User: An arginine sits on a loop near the start of my target, a NUDIX domain-containing protein from Hyphomicrobiales. How does this two-helix minibinder meet it?

Target: MSSPSPRPRLGVSVVIRRDEMVLLVQRGKPPYLGLWAFPGGGVEYGEALAVAAAREVREETGLTVDIGAVIDHAEILPGHESAGVGGHYVLVVFAARPTGGDLAAGDDAADARWFSAADLRSLEMTRDTNRILADLGMR

Starting binder: MARRRWTREELEERIARLERFQALVERMMNEVQADPDGSEDELRLYAEVAVAVSELLEELRRALQ

Here is the predicted structure of the unmutated complex.
Amino acid sequence: MSSPSPRPRLGVSVVIRRDEMVLLVQRGKPPYLGLWAFPGGGVEYGEALAVAAAREVREETGLTVDIGAVIDHAEILPGHESAGVGGHYVLVVFAARPTGGDLAAGDDAADARWFSAADLRSLEMTRDTNRILADLGMR
Amino acid sequence: MARRRWTREELEERIARLERFQALVERMMNEVQADPDGSEDELRLYAEVAVAVSELLEELRRALQ
Repeated sequence: MSSPSPRPRLGVSVVIRRDEMVLLVQRGKPPYLGLWAFPGGGVEYGEALAVAAAREVREETGLTVDIGAVIDHAEILPGHESAGVGGHYVLVVFAARPTGGDLAAGDDAADARWFSAADLRSLEMTRDTNRILADLGMR
Repeated sequence: MARRRWTREELEERIARLERFQALVERMMNEVQADPDGSEDELRLYAEVAVAVSELLEELRRALQ
């Protein structure tokens, strides 16, 4: 089948923390359908990375955020369990602080919730989400 | 909130992961520049990432010292 691009596509992912909790979304489509991950998505033409990050958070969770520094990266590899529409993505991971809005899952997200570290212990999440949370001391 | 303290080994692993990512970004920039159909917007995006990663690596390397 057609390859999406000769180069990995850039996307963004956003770690939003409030108090001792982190915001995750349940993915509503491939790749990783049904797993929990940080909100995020692709970058649109002409869009700065931080702008894409804030936009994806608003679309998927209803929240507005103050986008901070890049703190990590992640990859979605072709041929993983995401053999559907997913290609090879490299995700830039931002830290962010919530500034407003009312939490509501939207767009491609099946659900959106705040999780404490205790809540995360039994949660089915993507590998890179798990790694990043562990690095933050929440897993 | 404060992140947990990292051991030296954990910090070194994080630096190594980011160094590999930095190398990927640099390769992608080179590929876009060499591509006659390469997108100026794509190059700009990779350049933006390169700056951010360089700043994060400098910060982490300083913490390792």

Advisor: That arginine, target R7, forms salt bridges with binder D35 and E42. The site also includes nonpolar strand residues, a loop around Y45 and a helix carrying D135. Every structure and outcome here is a model's prediction, untested by experiment. Each round is compared with the parent, the best design so far.

User: The first swap is L56W. This leucine, on the binder's second helix, packs against target I71.

Advisor: Predicted binding is weaker. Tryptophan still lies against I71 but finds no new partner, and binder R14 loses its salt bridge to target D72. The bulky ring may nudge the helices out of position.

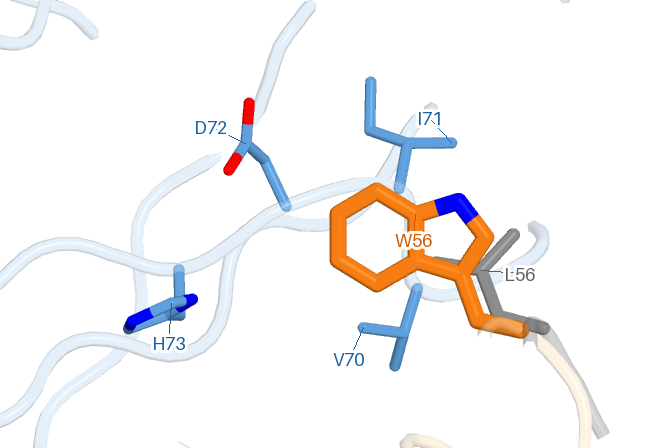
L56W beside target I71, D72 and H73, with the old side chain gray, the new one orange and target residues blue. Dashes in these pictures mark polar contacts in a single prediction; some don't hold up in repeat predictions, and the text doesn't count them.

User: What about L45Q? On the same helix, L45 rests against target V43 and L49.

Advisor: It is expected to help, and becomes the parent. Glutamine keeps the L49 contact and hydrogen-bonds to the backbone of target E44 and E47. Its amide probably satisfies exposed loop backbone that leucine cannot, although binder R14 and R17 lose salt bridges elsewhere.

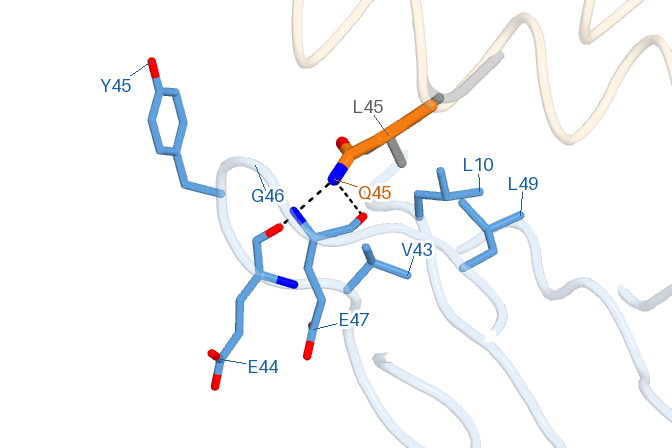
L45Q with target V43, E44, E47 and L49.

User: Now F21M with L56G. F21, on the first helix, packs on target H73 and V90, and L56 on I71.

Advisor: The pair ranks far lower. Methionine touches target H73 and V92, while glycine only grazes V70. Losing an aromatic ring, losing leucine's packing and loosening a helix with glycine could each contribute.

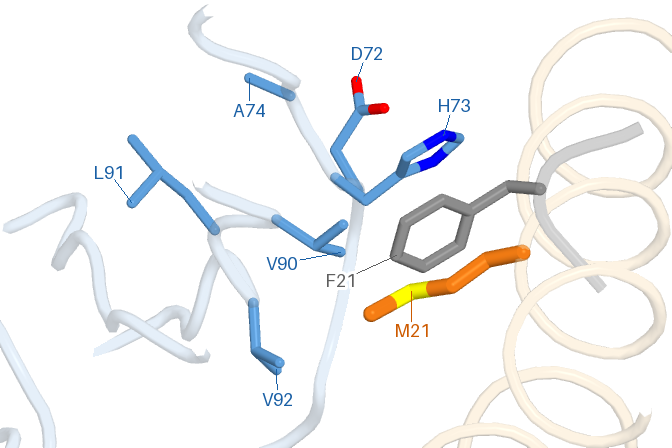
F21M with target H73, V90 and V92.

User: And E31K with A52I? Binder E31 only brushes target R7, while A52 sits against target V70.

Advisor: Together they are predicted to be strongly deleterious. The new residues have the same partners, but binder E48 loses its hold on target A48 and L49. Isoleucine may be too large, or lysine unwelcome near R7; this round cannot separate them.

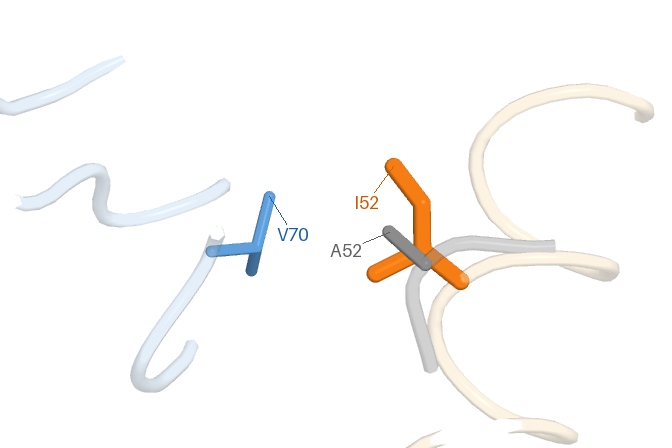
A52I with target V70.

User: Next come R3V and F21N. Binder R3, in the opening loop, skims target D135 and L136, and F21 covers H73 and V90.

Advisor: Predicted binding is much weaker. Valine makes no lasting contact, and asparagine only grazes target H73, A74 and E75. The lost ring packing is a plausible cause, though R3V also removes a positive charge near D135.

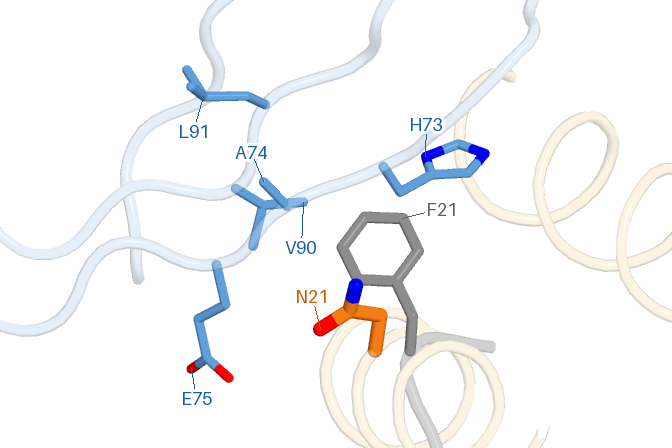
F21N with target H73, A74, E75 and V90.

User: What does Q45E do? The glutamine bonds to the backbone of target E44 and E47 and touches L49.

Advisor: It is expected to hurt badly. Glutamate trades those contacts for a hydrogen bond to the backbone of target G46. Despite its similar shape, it lacks the amide's hydrogen-bond donor and brings negative charge to an acidic loop, which likely explains the drop.

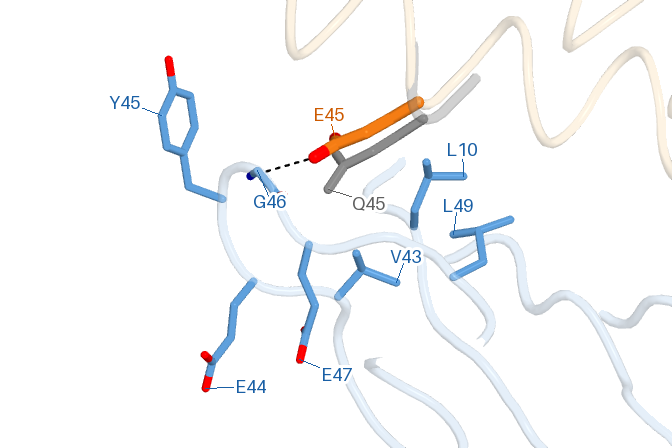
Q45E with target E44, G46, E47 and L49.

User: Consider A2L with Y46F. Binder A2 lightly touches target R17 and L136, and binder Y46 hydrogen-bonds to the backbone of target P8.

Advisor: This design ranks higher, so both swaps pass into the parent. Leucine makes the same faint contacts as alanine, and phenylalanine, lacking the hydroxyl, only brushes P8. The contacts don't explain the gain, and neither swap can take the credit alone.

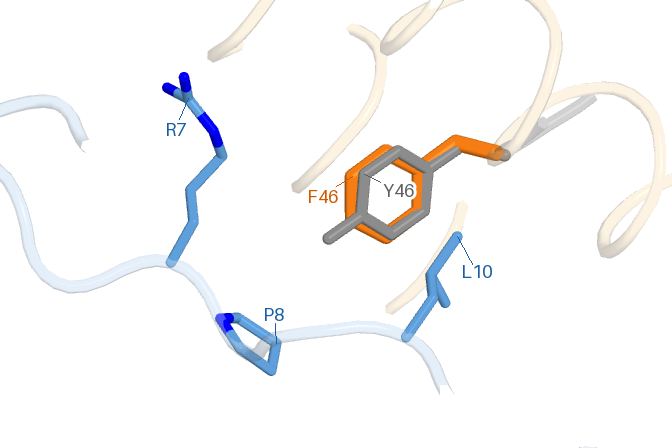
Y46F with target R7, P8 and L10.

User: How about E48K? This second-helix glutamate packs on target A48 and L49 and hydrogen-bonds to the L49 backbone.

Advisor: Predicted binding falls sharply. Lysine finds no stable partner, and binder Q45 also leaves L49. Glutamate probably accepts a hydrogen bond from a backbone NH at the start of that target helix, which lysine's side chain cannot do.

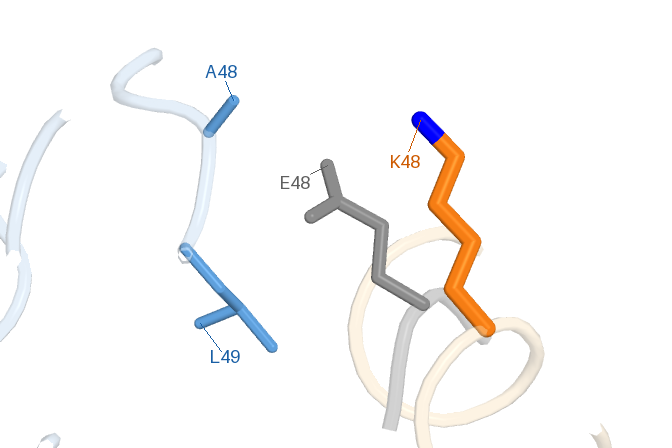
E48K with target A48 and L49.

User: Then E42K, where the glutamate near the start of the second helix forms a salt bridge with target R7.

Advisor: That ranks far lower. Lysine makes no steady contact, and distant binder R4 loses contacts with target A134, D135 and G137. Replacing attraction to R7 with repulsion may shift the whole binder.

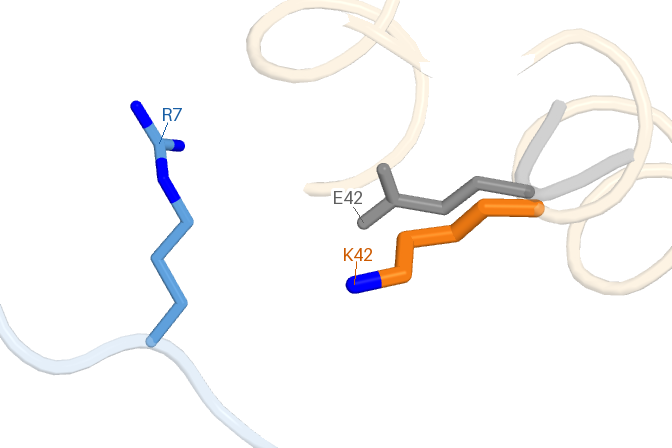
E42K with target R7.

User: And E42Q, at that same salt bridge?

Advisor: It is also expected to hurt, though less severely. Glutamine only skims target R7 and P8, and binder M28 loses contact with R7. Since a neutral residue of similar shape falls short, the negative charge itself appears to matter.

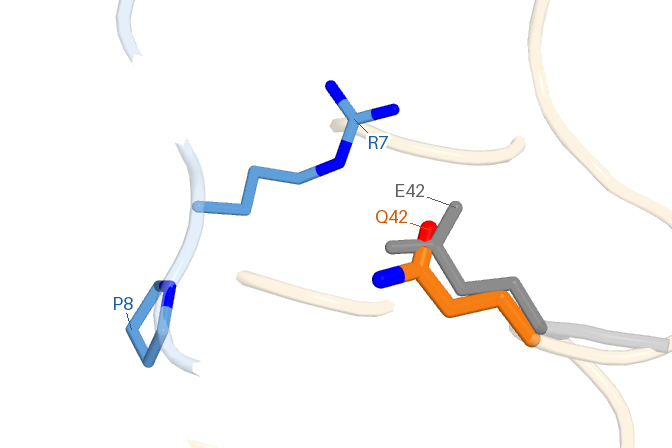
E42Q with target R7 and P8.

User: What happens with F21K and L56T? The parent has F21 against target H73 and V90, and L56 against I71.

Advisor: The combination is predicted to be deleterious. Lysine keeps both packing partners and hydrogen-bonds to the backbone of target A74, while threonine leaves I71 to bond with H73. The new polar contacts apparently fail to repay the loss of hydrophobic side chains, though neither swap is isolated.

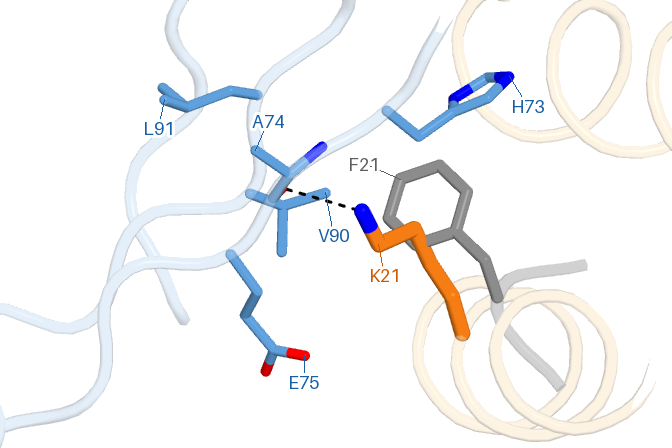
F21K with target H73, A74 and V90.

User: Take Q45I, replacing the glutamine that bonds to the backbone of target E44 and E47 and touches L49.

Advisor: Predicted binding is far weaker. Isoleucine retains only the L49 packing, and binder D41 slips off target Y45. Leucine, glutamate and isoleucine all trail glutamine, suggesting that this loop suits a neutral side chain able to donate hydrogen bonds.

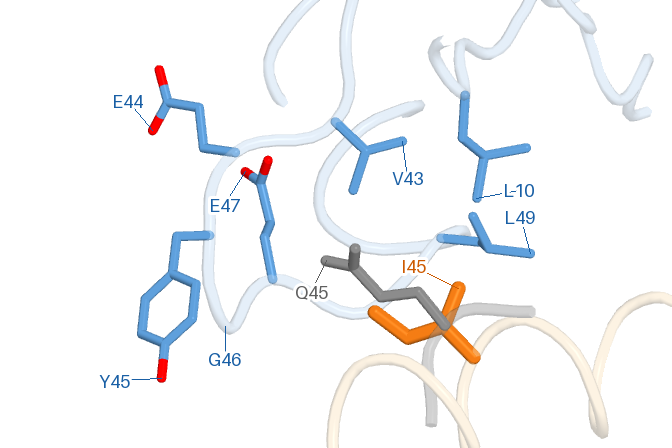
Q45I with target E44, E47 and L49.

User: What about R4K? In the binder's opening loop, R4 hydrogen-bonds to the backbone of target A134, pairs main chains with D135, and packs along D135, L136 and G137.

Advisor: It ranks lower. Lysine keeps only the packing on D135. The charge is unchanged, so arginine's reach and broad, hydrogen-bonding guanidinium group probably matter at the end of this target helix.

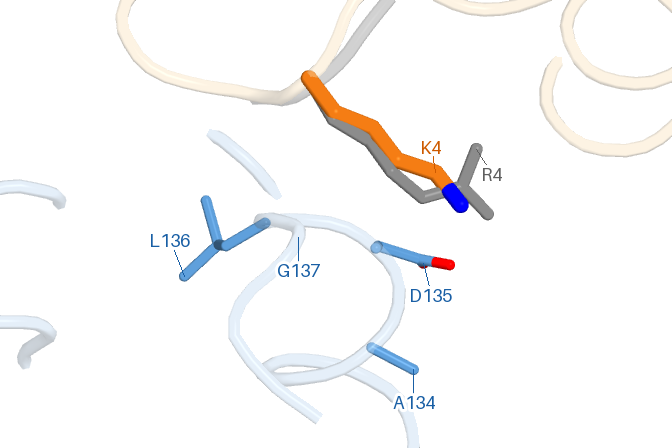
R4K with target A134, D135, L136 and G137.

User: And L2S? Binder L2 makes only glancing contact with target R17 and L136.

Advisor: This is predicted to be neutral, and the parent keeps leucine. Serine brushes the same residues, so the position seems tolerant. That hints that Y46F drove the earlier paired gain, although it is never tried alone.

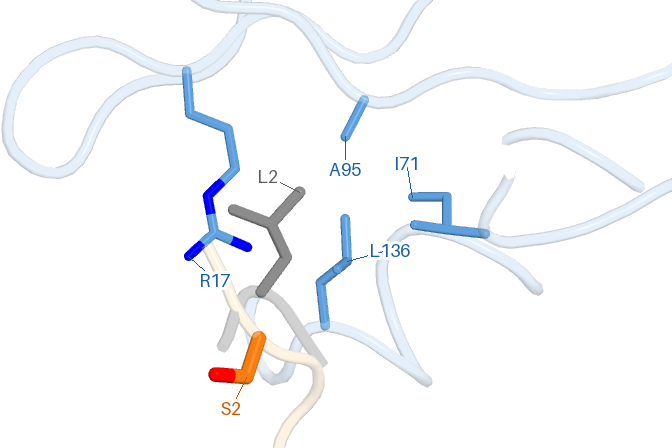
L2S with target R17 and L136.

User: Now R17H, on the binder's first helix. This arginine forms a salt bridge with target D72, hydrogen-bonds to H73, and packs on H73 and the like-charged R131.

Advisor: The swap is expected to hurt. Histidine only just reaches H73. Shorter and mostly uncharged, it gives up the D72 salt bridge, which seems to outweigh any relief from repulsion by R131.

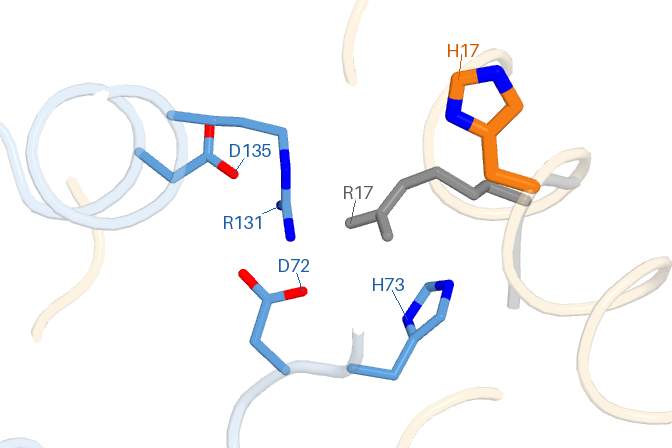
R17H with target D72, H73 and R131.

User: How does M28W fare? The methionine, later in the first helix, lies against target R7 and P8.

Advisor: Predicted binding is stronger, making this the parent. Tryptophan keeps both contacts and reaches target V90, while binder F46 now packs on R7 and P8. The broad ring probably fills space between loop and strand, and aromatic faces generally suit arginine and proline.

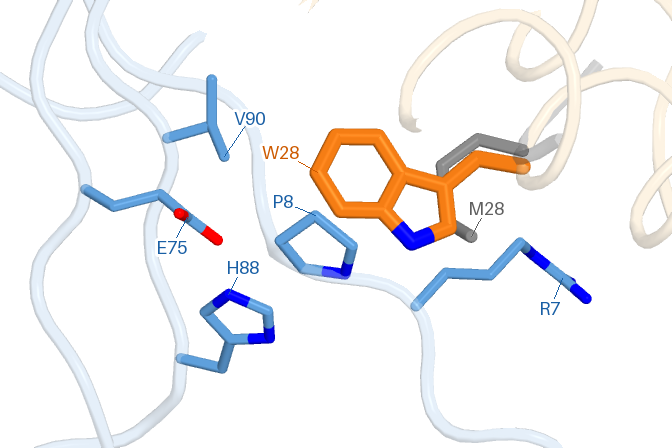
M28W with target R7, P8 and V90.

User: What of E42Y, replacing the glutamate paired with target R7?

Advisor: It ranks much lower. Tyrosine packs on target R7 and L10 and hydrogen-bonds to the P8 backbone, but the salt bridge disappears and binder F46 loses R7. As with lysine and glutamine, the missing negative charge is the likely cost, perhaps compounded here by crowding.

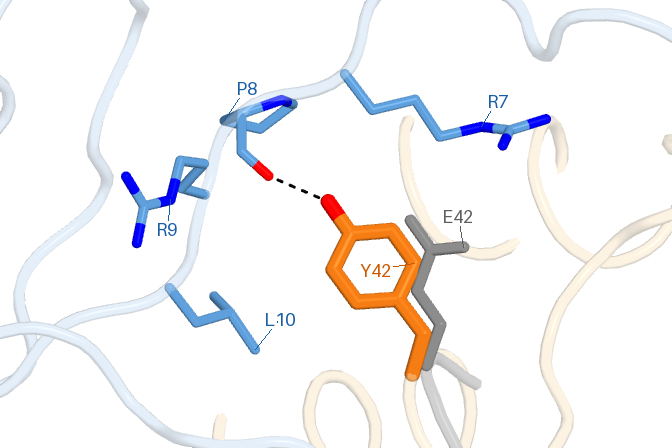
E42Y with target R7, P8 and L10.

User: Which design comes out best, and what does this target want?

Advisor: The best carries A2L, M28W, L45Q and Y46F. It ranks far above the start, with a confidently predicted interface.

Final binder: MLRRRWTREELEERIARLERFQALVERWMNEVQADPDGSEDELRQFAEVAVAVSELLEELRRALQ

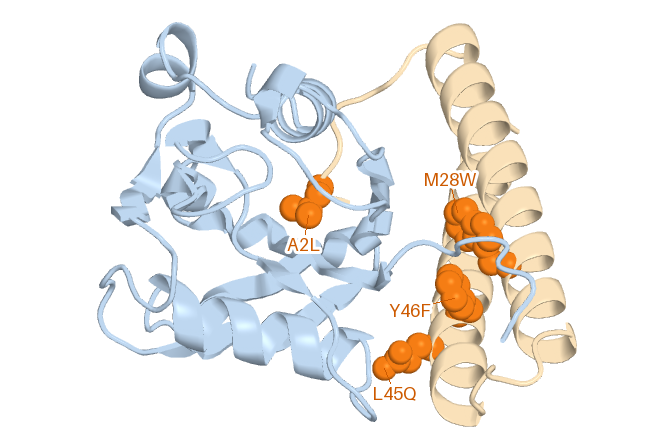
The final complex, with the target pale blue, the binder pale orange and side chains that differ from the start as orange spheres.

The predictions favor surrounding target R7 with both acid and aromatic packing: glutamate at binder position 42, tryptophan at 28 and, less certainly, phenylalanine at 46. Along the target's acidic loop and the adjoining helix, they favor glutamine at binder 45 and glutamate at 48, both bonding to backbone. Arginine is preferred at binder 4, beside target A134 and D135, and at binder 17, facing D72.

Against the target's strands, the favored designs keep binder F21, A52 and L56, though the evidence for the first two comes only from paired swaps. Binder D35 and V49 also contact the target but are never varied, and position 2 appears forgiving.

The predictions argue against losing the acid at 42, lysine at 48, an acidic or purely hydrophobic residue at 45, and tryptophan at 56. Added bulk is favored where it reaches new surface while preserving the existing contacts, as at 28.